The target is a YopX protein domain-containing protein.

Target sequence: MKKIVITRKKKFAGAMMPYWIVYQKTKAEFMSEFGLEGDVCNMSEAGFPIARLDVEELDRIGTRIMNGQTIELELADDISGLFVSTMDGYLSNEINADEYISSEKTVVINTKGGFKDLSHPVIE

Starting minibinder sequence: NKEDWYDIKVRYLRAEEAAENADDGDKAVKILEEALEKYSGNPKAKRYLETMIKFLKESVERKRKEKEAAQ

In silico complex, binder last:
Amino acid sequence: MKKIVITRKKKFAGAMMPYWIVYQKTKAEFMSEFGLEGDVCNMSEAGFPIARLDVEELDRIGTRIMNGQTIELELADDISGLFVSTMDGYLSNEINADEYISSEKTVVINTKGGFKDLSHPVIE
Amino acid sequence: NKEDWYDIKVRYLRAEEAAENADDGDKAVKILEEALEKYSGNPKAKRYLETMIKFLKESVERKRKEKEAAQ
């Protein structure tokens, strides 16, 4: 088991939205399994809300992190990929957790959008 | 129906503003409860709104406890 520290920046935009840190599946596997295509946070298509994912499913495959929260997560040694999902199916970029662990770096989750675009997670 | 979901998201943004900008958790809950009443006939919308109201109430309670602990 290996430990990684993750913080979600306290942001006004999306403050009430739970984020789920997903690491048991790659982002590509996750998108394929749930029928997701691209990032729908781009509001040129009128920002349709898509409640595509159930909270119970997300709780089973990911770890919830709320606005302003810092957590320590334990990962199996063979896990390297990590990203963030919302219940609407907005996904962050995927990072290599081993790079953060080896450099003793905290994973920082930011929130973008919240004006013309819906709020969505981004890993810095 | 796209128009219904757009209205739901607009109401959510108003609730978020009330809770975070105005620090008025009661107003935020009321906004979402009114949306739930309006859209309770749509099972997906109902489930979504009930879930968001739950998270909103938890967030409001957590914020209240943090304020009390800081005194």
């Amino acid at each position: 088991m290996k430990k990684i520290v993750i913080t979600r920046k306290k942001k006004f935009a999306g403050a009430m939205m739970p984020y789920w840190i997903v690491y048991q599946k790659t982002k590509a596997e996750f998108m394929s399994e749930f029928g997701l295509e691209g990032d729908v946070c781009n509001m040129s298509e009128a920002g349709f809300p898509i409640a595509r994912l159930d909270v119970e499913e997300l709780d089973r495959i990911g770890t919830r992190i709320m606005n302003g929260q810092t957590i320590e997560l334990e990962l199996a040694d063979d896990i390297s990929g990590l990203f963030v999902s919302t219940m609407d199916g907005y996904l962050s970029n995927e990072i290599n957790a081993d790079e953060y662990i080896s450099s003793e770096k905290t994973v920082v989750i930011n929130t973008k959008g919240g004006f013309k675009d819906l709020s969505h997670p981004v890993i810095e | 129906n796209k128009e219904d979901w757009y209205d739901i998201k607009v109401r959510y943004l108003r609730a978020e503003e009330a809770a975070e900008n105005a620090d008025d958790g009661d107003k935020a809950v009321k906004i979402l409860e009114e949306a739930l009443e309006k859209y309770s006939g749509n099972p997906k919308a109902k489930r979504y709104l009930e879930t968001m109201i739950k998270f909103l109430k938890e967030s409001v309670e957590r914020k209240r406890k943090e304020k009390e602990a800081a005194q």

All structures and binding effects described here are computed, and none has been measured.

## Candidate 1: Lys9Arg

The Lys9Arg candidate is built from the starting design, the first incumbent, and is predicted to bind neither more strongly nor more weakly. Lys9, on binder helix 1, only grazes the target's Leu118. Arginine keeps the positive charge and offers more hydrogen-bond donors, but it cannot be placed reliably in this model. The incumbent stays.

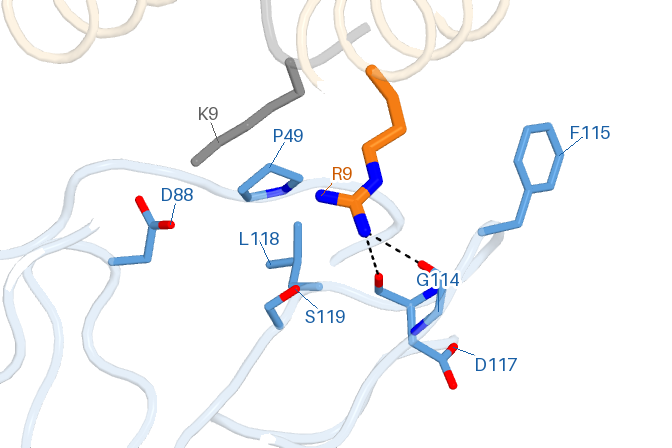
Lys9Arg near target Gly114, Asp117 and Leu118, with the old side chain in gray, the new one in orange and target residues in blue. Only one of the repeated predictions is pictured each time, with dashes for its possible hydrogen bonds; the text counts only contacts that most of the models share.

## Candidate 2: Ala15Ile and Phe55Met

With Ala15Ile and Phe55Met, predicted affinity comes out behind the incumbent's. The binder's Ala15, on helix 1, lightly touches target Met16, while Phe55, on helix 3, rests against target Pro18 and Val55. Neither new side chain has a well-defined position. Added bulk at 15 or a more flexible chain at 55 could be responsible, but the effects cannot be separated, and both substitutions are dropped.

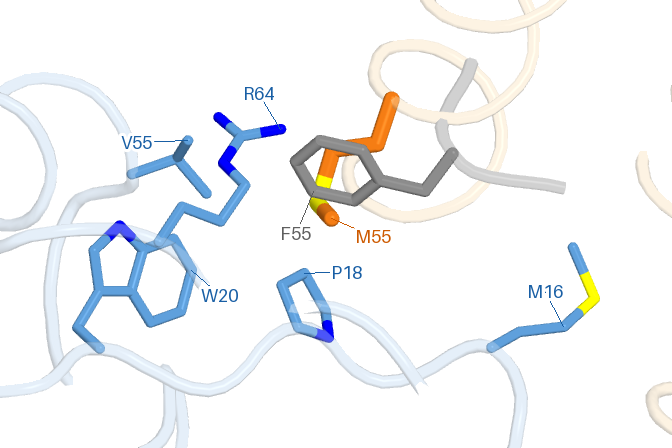
Phe55Met beside target Pro18, Trp20 and Val55.

## Candidate 3: Glu17Tyr

After Glu17Tyr, modelled binding is on par with that of the incumbent. Glutamate and tyrosine both lie against target Phe12 from this helix 1 position, and the binder's neighbouring Glu16 loses its packing against target Gly14. Giving Phe12 an aromatic partner apparently brings no net benefit, and the incumbent is unchanged.

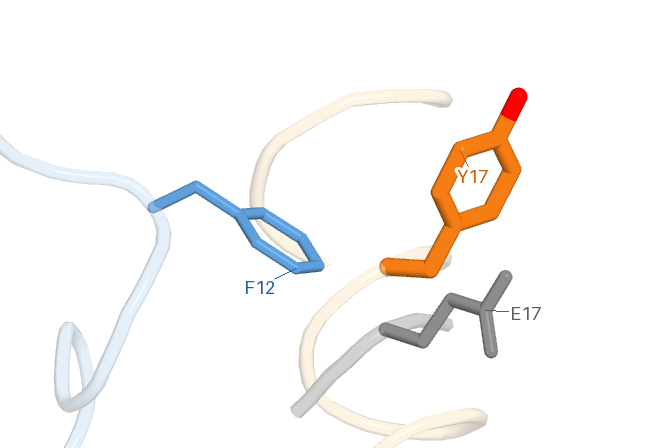
Glu17Tyr beside target Phe12.

## Candidate 4: Glu17Tyr and Phe55Leu

The candidate combining Glu17Tyr with Phe55Leu shows improved binding in the prediction. Tyr17 again meets target Phe12, and Leu55 keeps the contacts that phenylalanine made with target Pro18 and Val55. Elsewhere, binder Trp5 gains contact with target Ser44, binder Lys44 reaches target Ile50, and binder Lys54 forms a salt bridge with target Glu56.

Since Glu17Tyr alone makes little difference, the gain points to Leu55, at least in the company of Tyr17. A smaller hydrophobic side chain may let the helix settle more comfortably on the same patch. Both substitutions pass into the new incumbent.

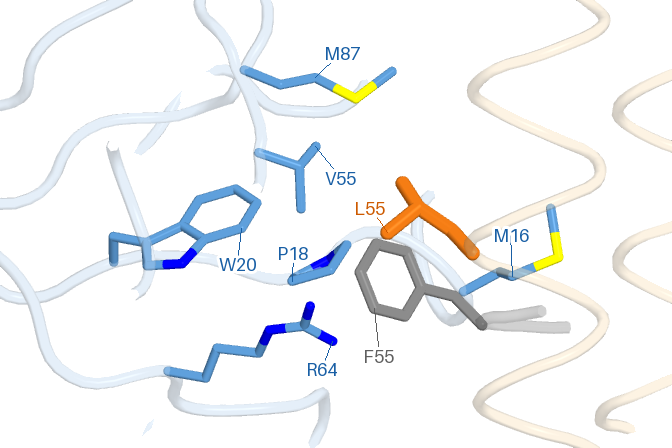
Phe55Leu among target Pro18, Trp20, Val55 and Met87.

## Candidate 5: Glu20Gln and Thr51Ser

Introducing Glu20Gln and Thr51Ser gives a binder expected to be neither stronger nor weaker than the incumbent. On helix 1, Gln20 retains glutamate's contact with target Ala15 and adds Phe12. On helix 3, Ser51 touches target Met87 as threonine does.

Binder Tyr48 gains packing and a hydrogen bond with target Asp88, and binder Leu55 reaches target Met17, while binder Leu13 loses target Phe115. These conservative changes seem to redistribute contacts without improving the overall fit, and neither is kept.

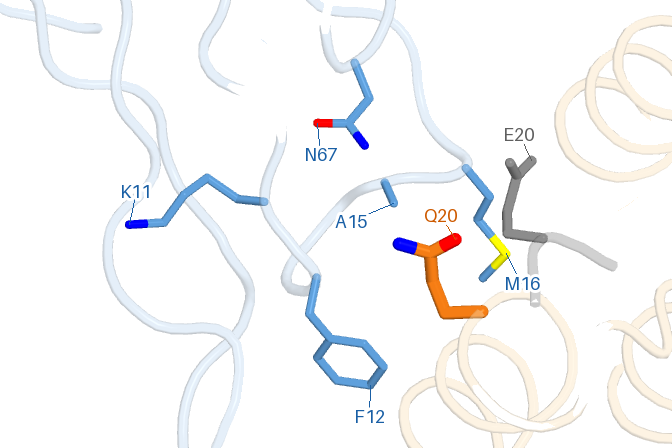
Glu20Gln near target Phe12, Ala15 and Asn67.

## Candidate 6: Tyr48Glu and Lys54Met

The computed affinity of the Tyr48Glu and Lys54Met candidate falls behind that of the incumbent. Both sites are on helix 3, where Tyr48 leans on target Ile50 and Lys54 pairs with target Glu56. The placement of the replacements is uncertain, but glutamate lacks the ring's broad packing surface, and methionine cannot form a salt bridge. Either loss could matter, and the pair is discarded.

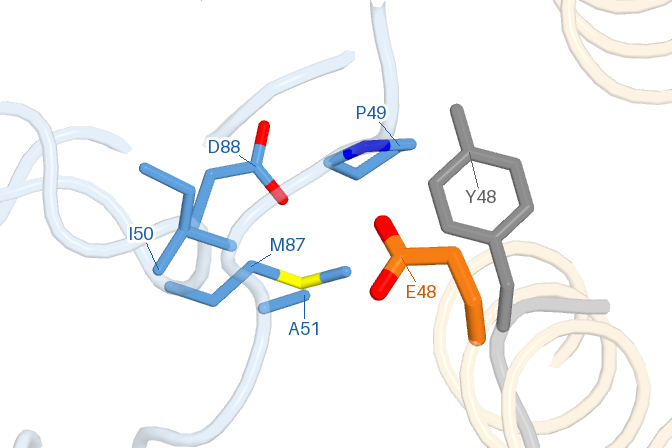
Tyr48Glu near target Pro49, Ile50 and Asp88.

## Candidate 7: Ala19Phe

Binding after Ala19Phe is predicted to be better than the incumbent's. Ala19, on helix 1, has no consistent contact with the target, whereas phenylalanine reaches target Met16. Aromatic rings pair well with methionine's polarizable side chain, and covering more of it plausibly explains the gain.

Binder Ala15 also closes on Met16, binder Glu20 hydrogen-bonds to target Asn67, and binder Tyr48 meets target Pro49. The binder's Trp5 and Lys44 give up target Ser44 and Ile50, respectively. Phe19 is carried forward.

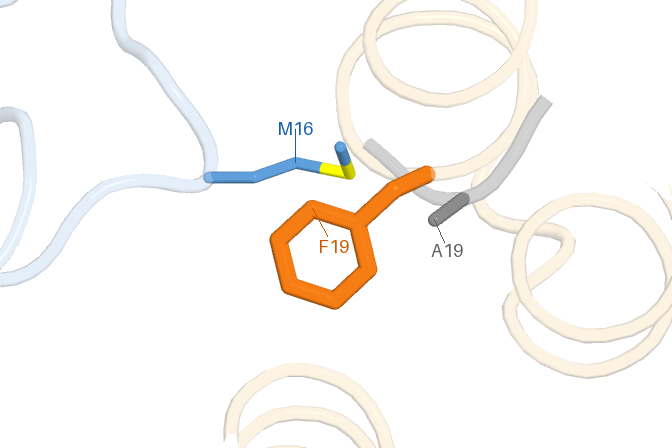
Ala19Phe beside target Met16.

## Candidate 8: Glu16Trp

The Glu16Trp candidate shows greatly reduced binding in the computation. Glu16, on helix 1, hydrogen-bonds to the backbone of target Gly14 and Ala15 and fits against both residues and Met16. No dependable position emerges for tryptophan. A carboxylate can accept hydrogen bonds from a loop's backbone NH groups, a role that the bulky indole probably cannot fill. Glu16 stays.

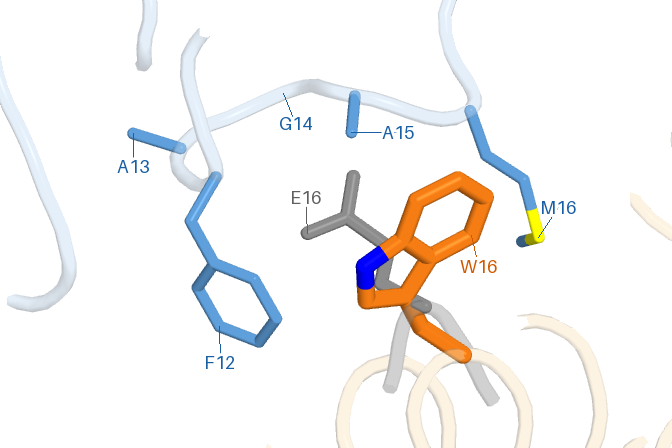
Glu16Trp at the target loop running from Phe12 to Met16.

## Candidate 9: Arg62Phe

Built from the incumbent, the Arg62Phe candidate is predicted to be the stronger binder. Arg62, on helix 3, contacts target Met66 but holds its positive charge close to target Arg64. Phenylalanine preserves the Met66 contact and adds target Gln69, so it likely relieves repulsion while extending the packing. Binder Phe19 also picks up target Ala15, and binder Leu55 adds target Met17 and Trp20. This candidate becomes the incumbent.

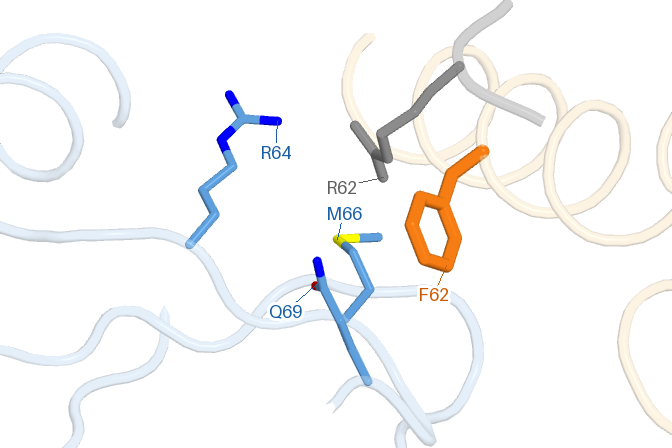
Arg62Phe beside target Arg64, Met66 and Gln69.

## Candidate 10: Leu55Phe

Leu55Phe restores the starting residue, and predicted affinity comes out far behind the incumbent's. Leu55 now sits among target Met17, Pro18, Trp20, Val55 and Met87. Phenylalanine loses Met17 while keeping the others. That difference alone hardly explains so large a drop, but the rigid ring may fit this hydrophobic site less well than leucine's compact branch. Leu55 is retained.

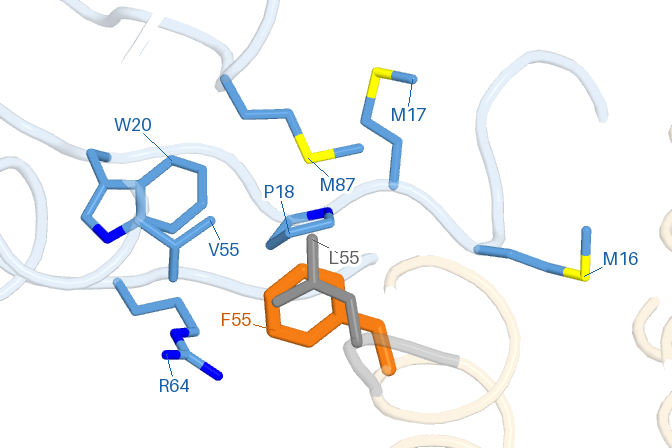
Leu55Phe among target Met17, Pro18, Trp20, Val55 and Met87.

## Candidate 11: Lys9Arg

With Lys9Arg made in the present incumbent, modelled binding is better. Lys9 lies against target Phe48 in this background. Arginine instead contacts target Leu118 and hydrogen-bonds to the backbone of Gly114 and Asp117, while binder Glu16 gains target Ala13.

The guanidinium group probably helps by bridging backbone carbonyls in this loop. The same substitution is neutral in the starting design, which suggests that its value depends on how the rest of the binder is seated. Arg9 is adopted.

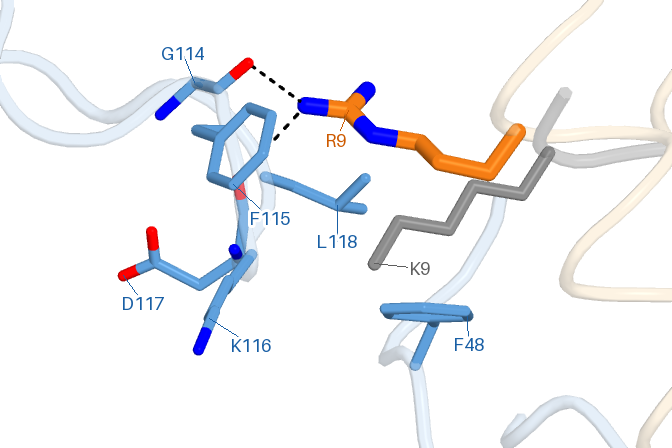
Lys9Arg near target Phe48, Gly114, Asp117 and Leu118.

## Candidate 12: Leu55Phe

Made alongside Arg9, Leu55Phe shows sharply reduced predicted binding. Once more the ring misses target Met17 but keeps leucine's other partners. Over on helix 1, Arg9 loses its hydrogen bonds to target Gly114 and Asp117, and Glu16 loses target Ala13. A poor fit at position 55 may therefore shift the binder enough to disturb distant contacts. The incumbent keeps leucine.

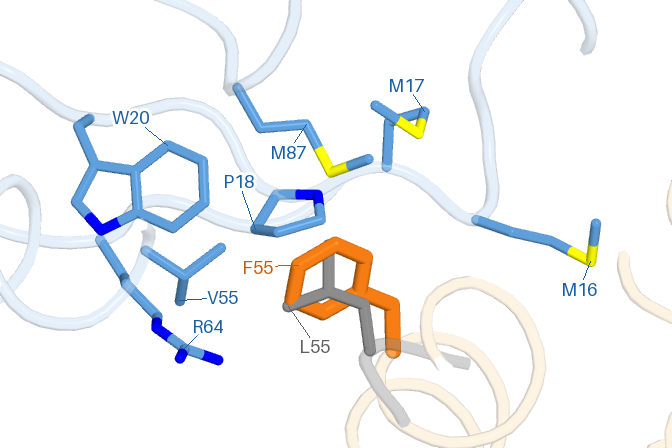
Leu55Phe with target Met16, Met17, Pro18, Trp20 and Val55.

## Candidate 13: Phe19Thr

The Phe19Thr candidate, derived from the incumbent, is computed to be much the weaker binder. Phe19 covers target Ala15 and Met16, whereas threonine scarcely reaches Met16. Binder Ser59 also loses its hydrogen bond to the Met16 backbone, and the binder's Glu16 and Leu55 lose target Ala13 and Met17, respectively, although binder Lys44 regains target Ile50. With alanine and threonine both inferior, this position appears to need a large nonpolar surface. Phe19 stays.

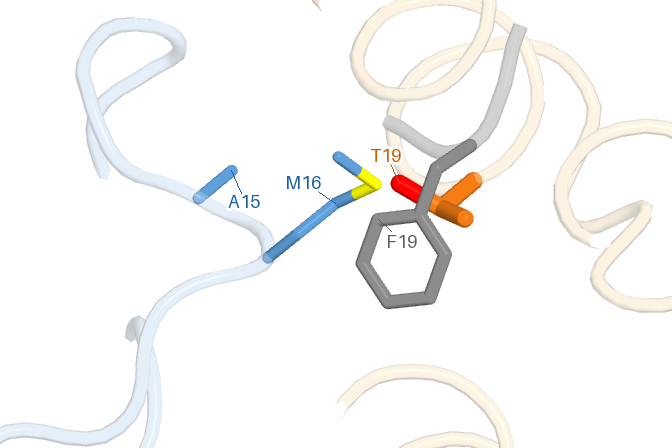
Phe19Thr beside target Ala15 and Met16.

## Candidate 14: Leu56Arg

Set against the incumbent, Leu56Arg comes out far behind in predicted affinity. Leu56 presses against target Met16 from helix 3, and the model leaves the arginine's position unsettled. The likely cost is that of putting a long, charged side chain into the nonpolar surroundings of that methionine. The substitution is not kept.

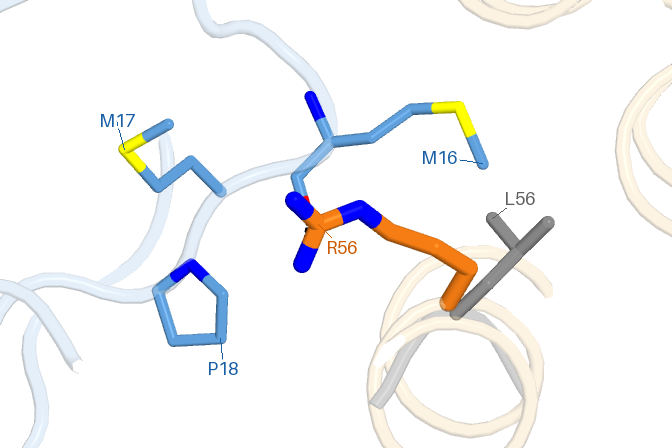
Leu56Arg near target Met16, Met17 and Pro18.

## Candidate 15: Ser59Phe

Binding after Ser59Phe is expected to be far worse than the incumbent's. Ser59, on helix 3, hydrogen-bonds to the backbone of target Met16. Phenylalanine has no hydroxyl and contacts target Met66 instead. The binder's Arg9, Glu16 and Leu55 lose their respective contacts with target Leu118, Ala13 and Met17.

Binder Trp5 does gain target Ala46, and binder Lys44 gains target Ile50 and a salt bridge with Glu45. These additions apparently cannot make up for a small polar residue fitted close to the target backbone. Ser59 remains.

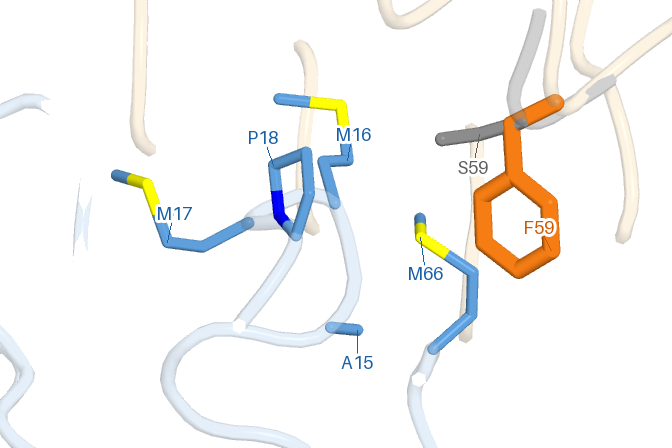
Ser59Phe near target Met16, Pro18 and Met66.

## Candidate 16: Tyr6Ile and Glu16Asp

The candidate carrying Tyr6Ile and Glu16Asp, both on helix 1, shows reduced binding in the prediction. Tyr6 lies across target Ala46 and Phe48, while isoleucine only brushes Ala46. Asp16 keeps the backbone hydrogen bonds to target Gly14 and Ala15, adds one to Met16, and trades packing against Ala13 for Ala15. Binder Arg9 gains target Phe48.

Loss of the tyrosine's packing is a plausible cause, but a cost from the shorter acid cannot be excluded, since neither change is made alone. Both are dropped.

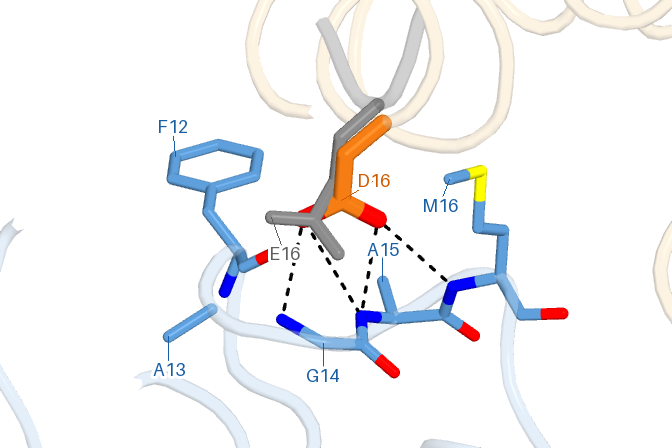
Glu16Asp beside target Ala13, Gly14, Ala15 and Met16.

## The resulting design

The best design overall is candidate 11, which carries Lys9Arg, Glu17Tyr, Ala19Phe, Phe55Leu and Arg62Phe and is predicted to bind far better than the starting design.

Final sequence: NKEDWYDIRVRYLRAEYAFENADDGDKAVKILEEALEKYSGNPKAKRYLETMIKLLKESVEFKRKEKEAAQ

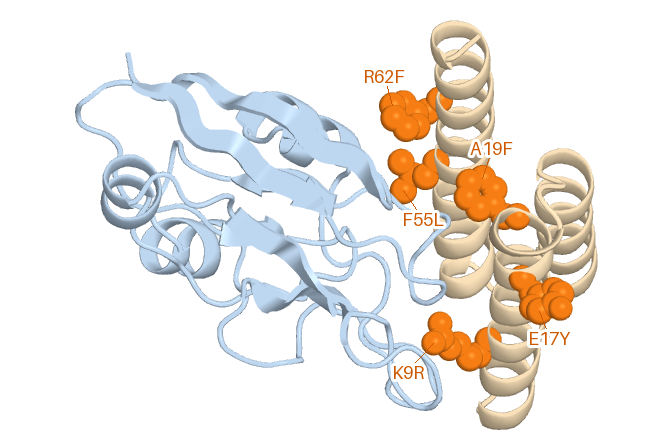
The final complex, with the target in pale blue, the binder in pale orange and the side chains that differ from the start as orange spheres.

## What the target asks of a binder

The predictions favor a binder that surrounds target Met16 with hydrophobic side chains and hydrogen-bonds to the backbone of its loop. The binder's Tyr12, Ala15, Phe19 and Leu56 supply the packing, with a large ring preferred at 19. Glu16 and the small Ser59 supply the hydrogen bonds.

On helix 3, the models prefer leucine at 55 for the site formed by target Met17, Pro18, Trp20, Val55 and Met87, and an uncharged ring at 62 against target Met66 and Gln69. On helix 1, arginine at 9 is favored once it can reach the backbone of target Gly114 and Asp117. The binder's Tyr6, Tyr48 and Lys54 may be worth preserving, though the evidence comes only from paired substitutions. Positions 17, 20 and 51 appear tolerant of the changes tried.

The predictions disfavor bulky aromatics at binder positions 16, 55 and 59, a small residue at 19, and arginine at 56 or at 62, where it lies near target Arg64. Added bulk is favored where it reaches uncovered nonpolar surface, and disfavored where it replaces a backbone hydrogen bond or a side chain that already fits.